# Fitting a nanobody to a Halobacteriales transcriptional regulator

The target, a transcriptional regulator from Halobacteriales: MIDGVEEEVDMLDRHLEVLQMVVNNEPIGIVKMSNELGYDHHEIRYSLRILEEENLIEPTQQGAITTDETEAFIENWDEQIDDVRTRLTAMKIGE

The starting nanobody, numbered sequentially along its chain: QVQLQESGGGLVQAGGSLRLSCAASGTNIGYRIMGWYRQAPGKQREWVAGINRVGDTIYADFVKGRFTISRDNAKNTVFLQMNSLKPEDTAVYYCNRLQSKSRLNEGPWGKGTQVTVSS

Predicted starting complex, target first:
């Protein structure tokens, strides 16, 4: 049960690593991201797809770039994480 | 592939200090959440400290302000400054990414660096 949540957290962190790489290096392609981050091409491609669905990146002929929504997402991310942390803390049952 | 090399351990009296280093290769730690772990004989490896990509730090409760994690991305290196050491801090210390237990079980792990705190 908890192992599945941990795996989703690992995947979320990978999406953030990919997003940060696009922010810092846009436009950037899958081969460079794979080399820098050490993920397989299919893992990078999946993360880019998720980020595109969230409108945080878009593909171009030169590679992935950020969108007009990316800056606001980053500025609000800490609050979204704090909300999830609060919910997880409230799920303790052994105390 | 990814290699992690810990150093800086040793024998120290209670109340003393040590600074651990972890040189990474085959991975760019600048994009990683990095951490320190420790394993005492007969115990499971436990998380000690973490540092995110922007330098924010988090510590296990038992640290109580005694340790400081830091990073030098240009040298691809993570550090752990350990102050006010106690005998219960005796363990082999390892660095790695902050990841799930299943991912960490796959490795890689370095050899670690032994810290021994005498009373």
């Amino acid at each position: 049960m908890i192992d599945g949540v941990e795996e989703e957290v690992d995947m979320l962190d990978r999406h953030l690593e990919v997003l940060q790489m696009v922010v810092n290096n846009e436009p950037i392609g899958i081969v460079k991201m794979s080399n820098e981050l050490g993920y397989d091409h299919h893992e990078i491609r999946y993360s880019l797809r998720i980020l595109e669905e969230e409108n945080l990146i878009e593909p171009t002929q030169q590679g992935a770039i950020t969108t007009d929504e990316t800056e606001a997402f980053i500025e609000n991310w800490d609050e979204q994480i704090d909300d999830v942390r609060t919910r997880l803390t409230a799920m303790k049952i052994g105390e | 592939q990814v290699q992690l090399q810990e150093s800086g351990g040793g024998l120290v009296q209670a109340g003393g200090s040590l600074r651990l280093s972890c040189a990474a290769s085959g991975t760019n730690i600048g994009y990683r959440i990095m951490g320190w772990y420790r394993q005492a004989p007969g115990k499971q490896r436990e998380w000690v400290a973490g540092i995110n990509r922007v330098g924010d730090t988090i510590y296990a409760d038992f640290v109580k302000g005694r340790f400081t994690i830091s990073r030098d991305n240009a040298k691809n290196t993570v550090f752990l400054q350990m102050n006010s050491l106690k005998p219960e801090d005796t363990a082999v210390y390892y660095c790695n990414r902050l990841q799930s237990k299943s991912r960490l079980n796959e490795g890689p792990w370095g050899k670690g660096t032994q810290v021994t705190v005498s009373s």

Every structure and outcome here comes from computation, and none from an assay.

## CDR1 and its partner loops

If the binder carried tryptophan in place of Tyr31 and serine in place of Arg53, would its predicted binding get stronger? No, it is predicted to weaken sharply. In CDR1, Tyr31 lies against the target's Gln20, Met21 and Leu37 and hydrogen-bonds to its Asn25. In CDR2, Arg53 forms salt bridges with the target's Asp13 and Glu17. The variant cannot be placed reliably, and either mutation could be responsible.

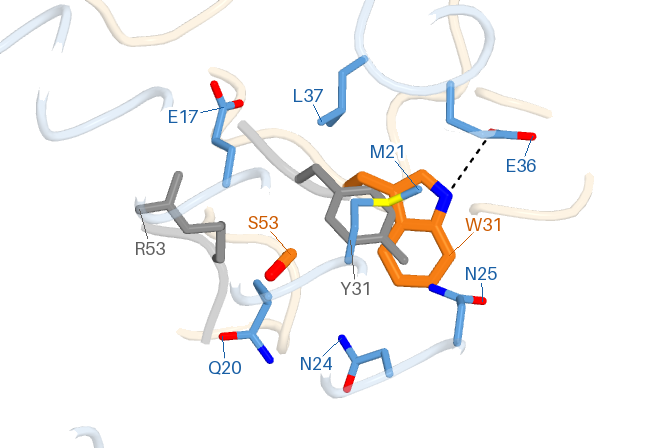
Tryptophan 31 and serine 53 with target Glu17, Met21 and Asn25, showing old side chains in gray, new ones in orange and target residues in blue. The close-ups each come from a single predicted structure, whose polar contacts are dashed; the description keeps to bonds found in a majority of the models.

What would you expect from leucine in place of Asn28 and phenylalanine in place of Ser100? Stronger binding is predicted, and this design becomes the parent sequence. In CDR1, Leu28 trades the asparagine's hydrogen bond to target Glu36 for packing and a backbone-to-backbone bond. In CDR3, Phe100 gives up hydrogen bonding to target Asp10, but keeps touching the target's Glu6 and reaches its Val9. The binder's Thr27, Tyr31 and Ser102 gain hydrogen bonds while its Arg32 loses some contact, so the benefit may be spread across the loops.

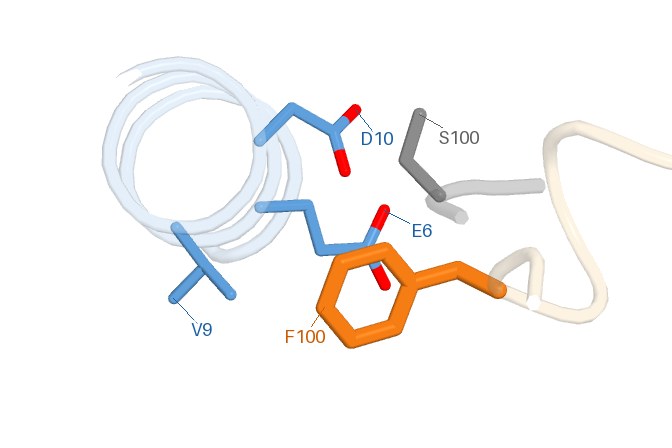
Phenylalanine in place of Ser100, with target Glu6, Val9 and Asp10.

With arginine in place of Tyr31 and aspartate in place of Phe100, is the design predicted to bind more tightly than the parent sequence? No; computed binding is far weaker, with no dependable pose. Tyr31 had been hydrogen-bonding to target Asn24 as well as Asn25. Plausibly, arginine cannot reproduce that fit, and aspartate is repelled by the target's Glu6 and Asp10.

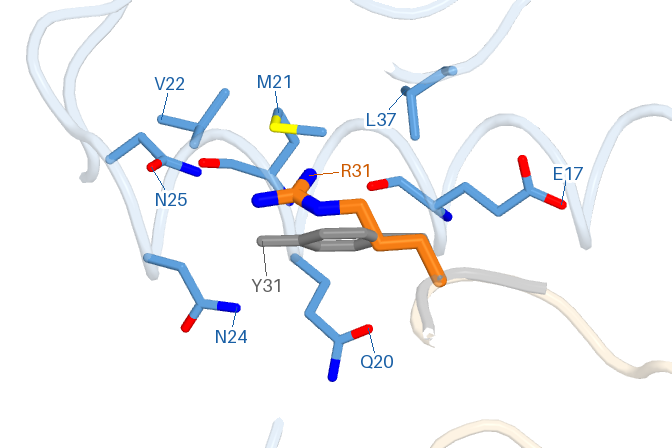
Arginine in place of Tyr31, laid onto the parent's pose, with target Met21, Asn24 and Asn25.

Would tyrosine in place of Leu28 and histidine in place of Tyr31 strengthen predicted binding? No, it would weaken greatly instead. No trustworthy pose shows what becomes of Leu28's hold on target Glu36. Histidine is aromatic and polar, but may be too short to combine tyrosine's packing and hydrogen bonding.

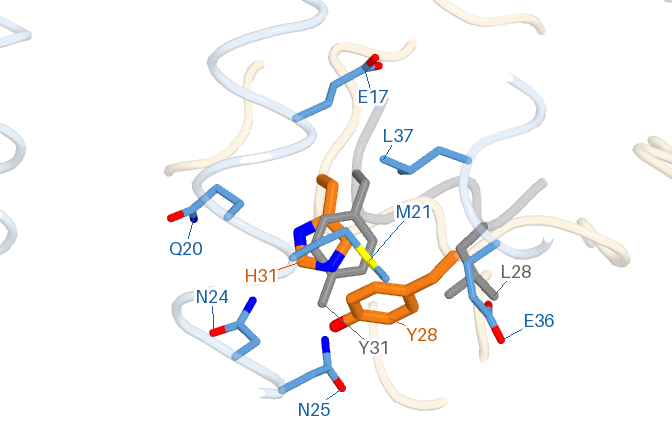
Histidine 31 and tyrosine 28, with target Met21, Asn25 and Glu36.

What should asparagine in place of Gly30 and serine in place of Tyr31 do, if anything? They are predicted to weaken binding severely. Gly30 has no steady contact, and Asn30 only grazes target Gln20. Ser31 merely brushes the surface the ring had covered. The binder's Thr27 and Leu28 also lose contacts, suggesting that the tyrosine helps seat the whole loop.

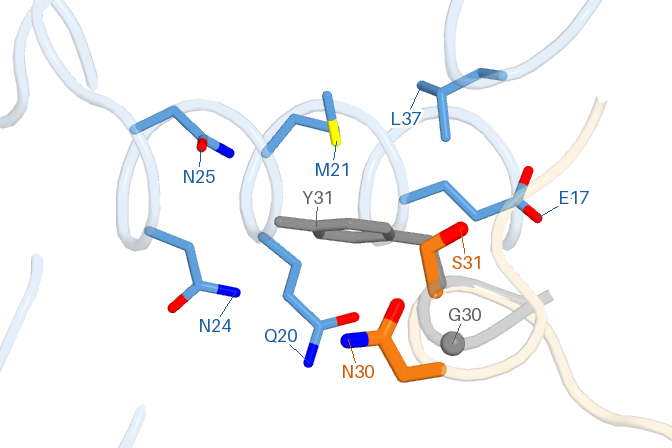
Serine 31 and asparagine 30, with target Gln20, Met21 and Leu37.

Does a design with threonine in place of Ile33 and leucine in place of Arg53 bind more tightly in the prediction? No; modelled binding is much weaker. Position 33, in CDR1, only skims the target either way. Arg53 pairs with target Asp13 and rests on target Gln20, whereas leucine lies against the target's Leu16 and Glu17. Losing a polar partner for Asp13 is a likely cost, though the threonine may contribute.

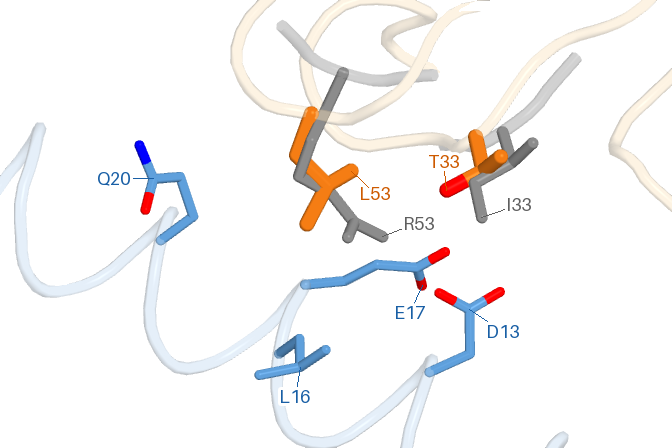
Leucine 53 and threonine 33, with target Asp13, Leu16 and Glu17.

If the binder carried alanine in place of Gly26 and arginine in place of Tyr31, would you expect a stronger hold? No, a far weaker one is predicted. Position 26, in CDR1, loses only faint contacts. Arg31 still leans on target Met21 but lacks the tyrosine's other packing and its hydrogen bonds, and the binder's Thr27 releases the backbone of target Leu37. A flexible, charged chain seems a poor substitute for the ring.

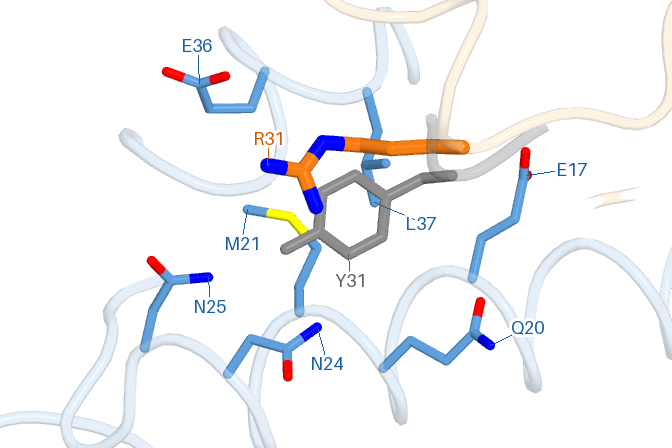
Arginine in place of Tyr31, with target Gln20, Met21 and Leu37.

## CDR3, CDR2 and the acidic helix

What would you expect of methionine in place of Phe100 and serine in place of Arg103, both in CDR3? Predicted binding falls steeply. Met100 keeps contact with the target's Glu6 but not its Val9. Ser103 scarcely reaches target Asp10, with which the arginine forms a salt bridge, and the binder's Arg97 loses its hydrogen bond to target Tyr39. The missing positive charge probably matters on so acidic a surface.

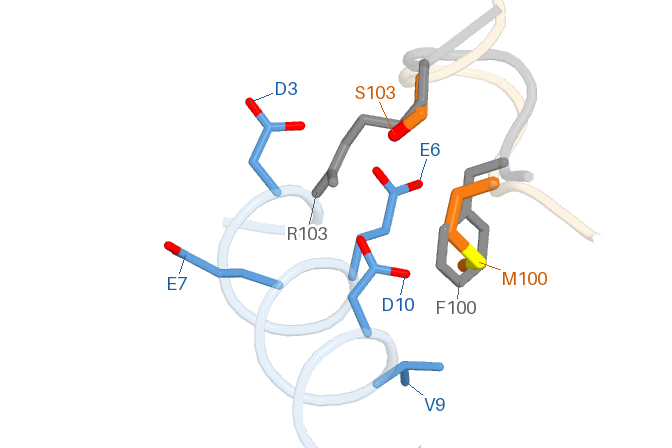
Methionine 100 and serine 103, with target Glu6, Val9 and Asp10.

Is modelled binding tighter with tyrosine in place of both Arg53 and Arg97? No, it is essentially unchanged, and the parent sequence stays. Tyr53 replaces the salt bridge to target Asp13 with a hydrogen bond and spreads across the target's Asp13, Leu16, Glu17 and Gln20. In CDR3, Tyr97 loses the arginine's links to target Glu17 and Tyr39, but the binder's Arg32 picks up Tyr39. Gains and losses may cancel.

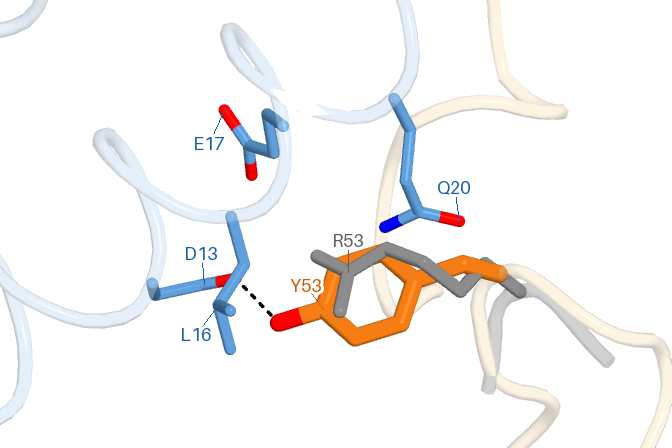
Tyrosine in place of Arg53, with target Asp13, Leu16, Glu17 and Gln20.

## The two ends of the interface

Would phenylalanine in place of Gly26 and tyrosine in place of Leu28 make predicted binding stronger? No, it would stay about the same, and neither is kept. Phe26 only grazes target Asn35, while Tyr28 retains the backbone bond to target Glu36 without leucine's packing. The binder's Thr27 and Tyr31 exchange some contacts for others. Neither new ring seems to find much surface to cover.

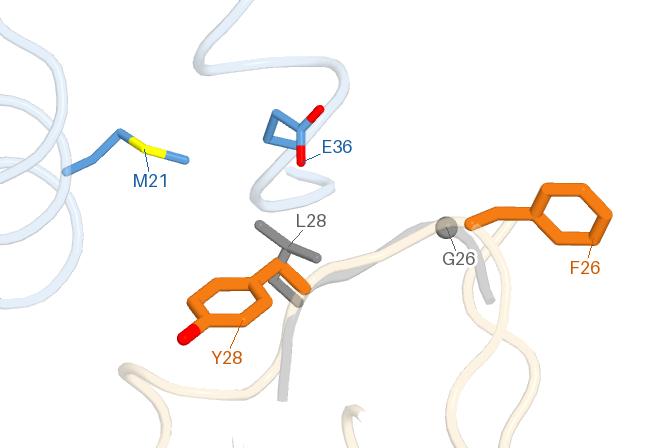
Tyrosine 28 and phenylalanine 26, with target Met21 and Glu36.

What might valine in place of Arg32 and tyrosine in place of Arg103 do? They are predicted to weaken binding. In CDR1, Val32 touches target Glu17 but cannot make the arginine's salt bridge to it, or its hydrogen bond to the backbone of target Leu37. Tyr103 loses the salt bridge to target Asp10 and finds no steady partner. New contacts from the binder's Gly26 and Arg97 apparently fail to repay the lost charge pairing.

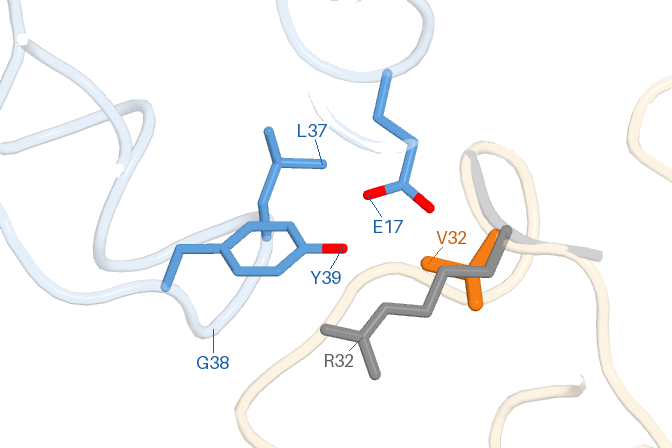
Valine in place of Arg32, with target Glu17, Leu37 and Tyr39.

With serine in place of Gly26 and asparagine in place of Phe100, is the design predicted to bind more tightly? Yes, computed binding is tighter, and both mutations join the parent sequence. Where glycine hardly touched, Ser26 rests on target Glu36 and hydrogen-bonds to its backbone. The binder's Thr27 shifts its hydrogen bonding from target Leu37 to Glu36, while its Leu28 leaves Glu36 to lie on Leu37. Asn100 keeps contact with the target's Glu6 but loses its Val9. The new polar network may explain the gain, though neither mutation is tested alone.

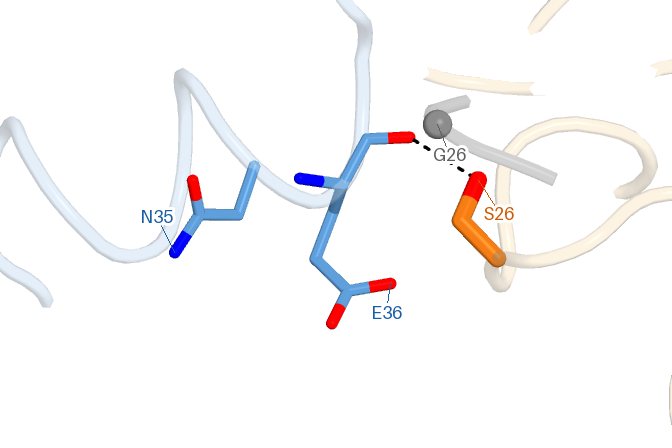
Serine in place of Gly26, with target Asn35 and Glu36 and the earlier binder laid onto the new pose.

If CDR3 carried aspartate in place of Ser102 and tyrosine in place of Arg103, would predicted binding strengthen? No, it would weaken. Ser102 hydrogen-bonds to target Glu6, whereas aspartate brings a negative charge near the target's Asp3 and Glu6. Tyr103 forfeits the arginine's salt bridges, now to target Glu6 and Asp10. Both mutations probably worsen the match of charges.

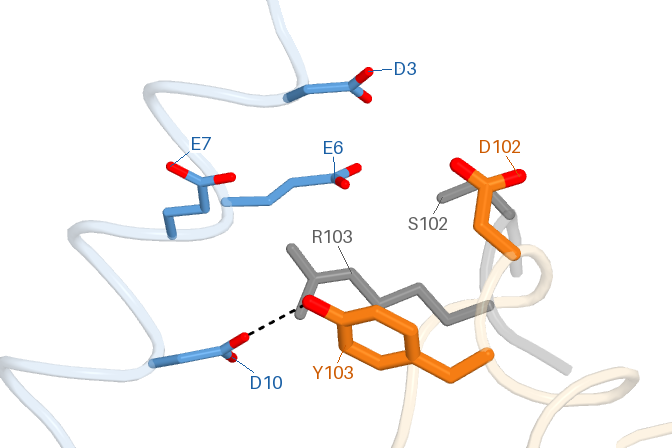
Tyrosine 103 and aspartate 102, with target Asp3, Glu6 and Asp10.

## CDR1 and the middle of the site

What do you expect from phenylalanine in place of Leu28 and proline in place of Tyr31? Much weaker binding is predicted, and the pose becomes uncertain. In the parent sequence, both original residues rest on target Leu37. Proline offers neither an aromatic face nor a hydroxyl, and may also distort the loop.

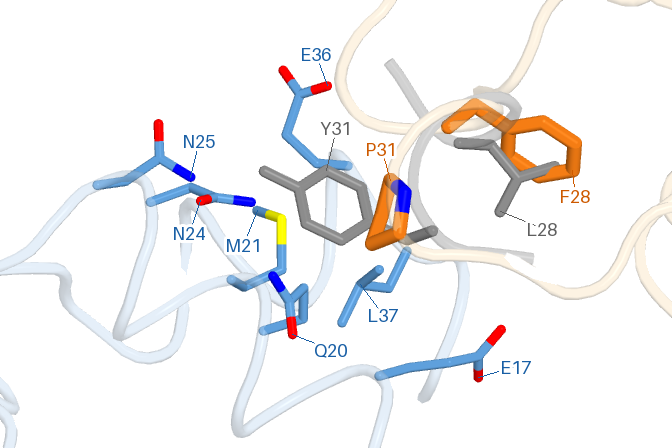
Proline 31 and phenylalanine 28, with target Met21, Glu36 and Leu37.

Does arginine in place of Ser26, together with tryptophan in place of Tyr31, tighten modelled binding? No; it is far weaker, and no reliable pose remains to explain why. Arginine might disturb the serine's fit against target Glu36. Tryptophan, though aromatic, is bulkier than tyrosine and has no hydroxyl to offer the target's Asn24 and Asn25.

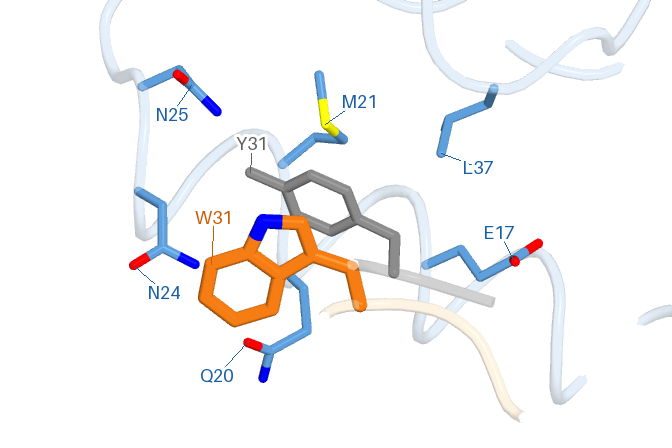
Tryptophan in place of Tyr31, with target Met21, Asn24 and Asn25.

If the binder had serine in place of Thr27 and leucine in place of Arg32, would predicted binding improve? No, it would drop sharply, leaving the binder's placement in doubt. Serine could in principle preserve Thr27's hydrogen bonds to target Glu36. Leucine cannot supply Arg32's salt bridge to target Glu17 or its hydrogen bonds to target Leu37 and Tyr39, making it the likelier cause.

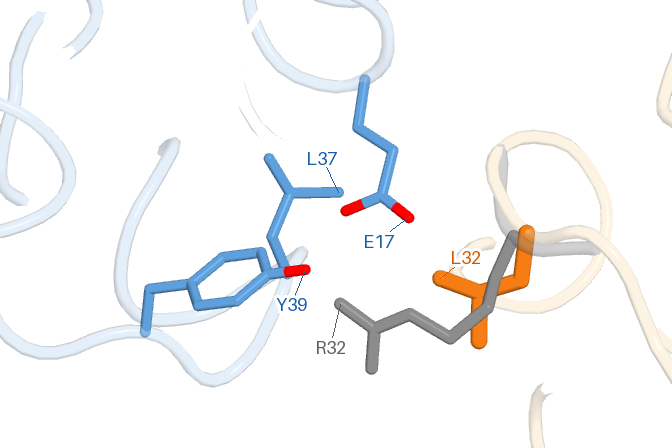
Leucine in place of Arg32, with target Glu17, Leu37 and Tyr39.

What would aspartate in place of Leu28 and leucine in place of Arg97 do? They are predicted to weaken binding greatly, with no convincing pose. Leu28 had covered target Leu37, while Arg97 had paired with the target's Asp13 and Glu17 and hydrogen-bonded to its Tyr39. Since an earlier design tolerates tyrosine at 97, losing arginine may not be the whole story; a new acid near target Glu36 could also hurt.

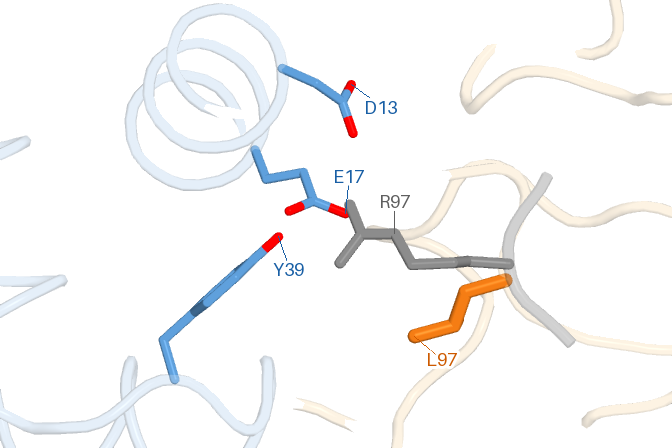
Leucine in place of Arg97, with target Asp13, Glu17 and Tyr39.

Is a design with serine in place of Leu28 and glutamine in place of Arg32 expected to bind more tightly? No; predicted binding is much weaker. Ser28 leaves target Leu37 to hydrogen-bond with target Glu36, but the binder's Ser26 and Thr27 lose contacts there. Gln32 only brushes the target's Glu17 and Leu37, suggesting that polarity without arginine's reach and charge is insufficient.

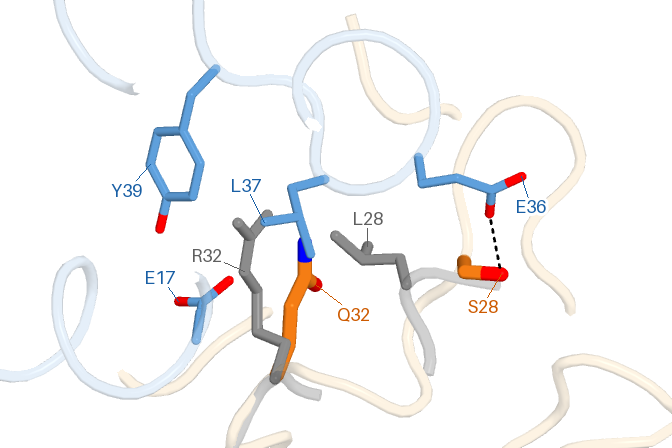
Glutamine 32 and serine 28, with target Glu17, Glu36 and Leu37.

Would isoleucine in place of Tyr31 and tryptophan in place of Ser102 strengthen computed binding? No, it would weaken severely. Ile31 preserves packing against the target's Gln20, Met21 and Leu37 and adds its Glu17, but cannot hydrogen-bond to its Asn24 or Asn25. Trp102 loses the serine's bond to target Glu6, and the binder's Arg32 and Arg53 shed contacts too. Packing alone seems unable to replace these polar interactions.

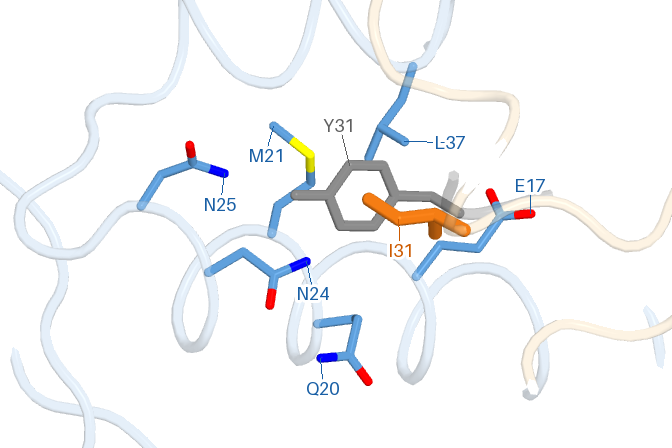
Isoleucine in place of Tyr31, with target Gln20, Met21 and Leu37.

## The interface as a whole

The best design carries serine in place of Gly26, leucine in place of Asn28 and asparagine in place of Ser100. It is predicted to bind far better than the starting nanobody, through a confidently modelled interface.

Its sequence: QVQLQESGGGLVQAGGSLRLSCAASSTLIGYRIMGWYRQAPGKQREWVAGINRVGDTIYADFVKGRFTISRDNAKNTVFLQMNSLKPEDTAVYYCNRLQNKSRLNEGPWGKGTQVTVSS

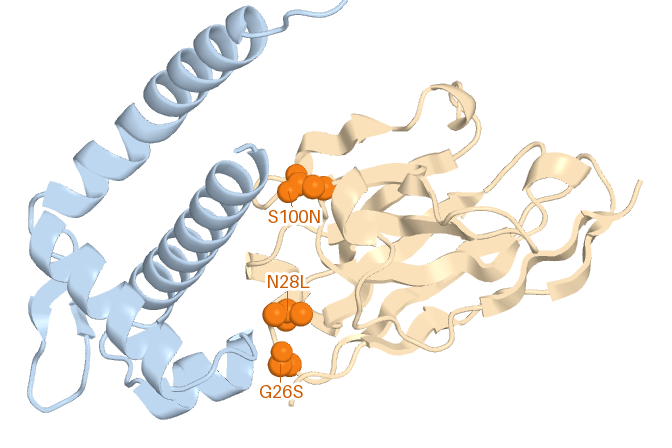
The final complex, with the target pale blue, the binder pale orange and side chains that differ from the start as orange spheres.

So what does this target want? Because the mutations come in pairs, each position's role is an inference. The predictions most consistently favor tyrosine at binder position 31, packing against the target's Gln20, Met21 and Leu37 while hydrogen-bonding to its Asn24 and Asn25. Every design that replaces it fares far worse.

They also favor arginines facing the acidic helix: binder position 32 for target Glu17, and 103 for target Glu6 and Asp10. Arginine suits binder positions 53 and 97 too, near target Asp13 and Glu17, although tyrosines at both together are tolerated.

At the edges, the predictions favor the binder's small hydroxyl-bearing Ser26 and Thr27 beside target Glu36, its nonpolar Leu28 on target Leu37, and its Ser102 beside target Glu6. Binder position 100 needs no ring, since asparagine and phenylalanine each appear in an improved design. The predictions disfavor adding acids to the contact loops, exchanging interface arginines for aliphatic or small polar side chains, and giving up Tyr31, even for another aromatic residue.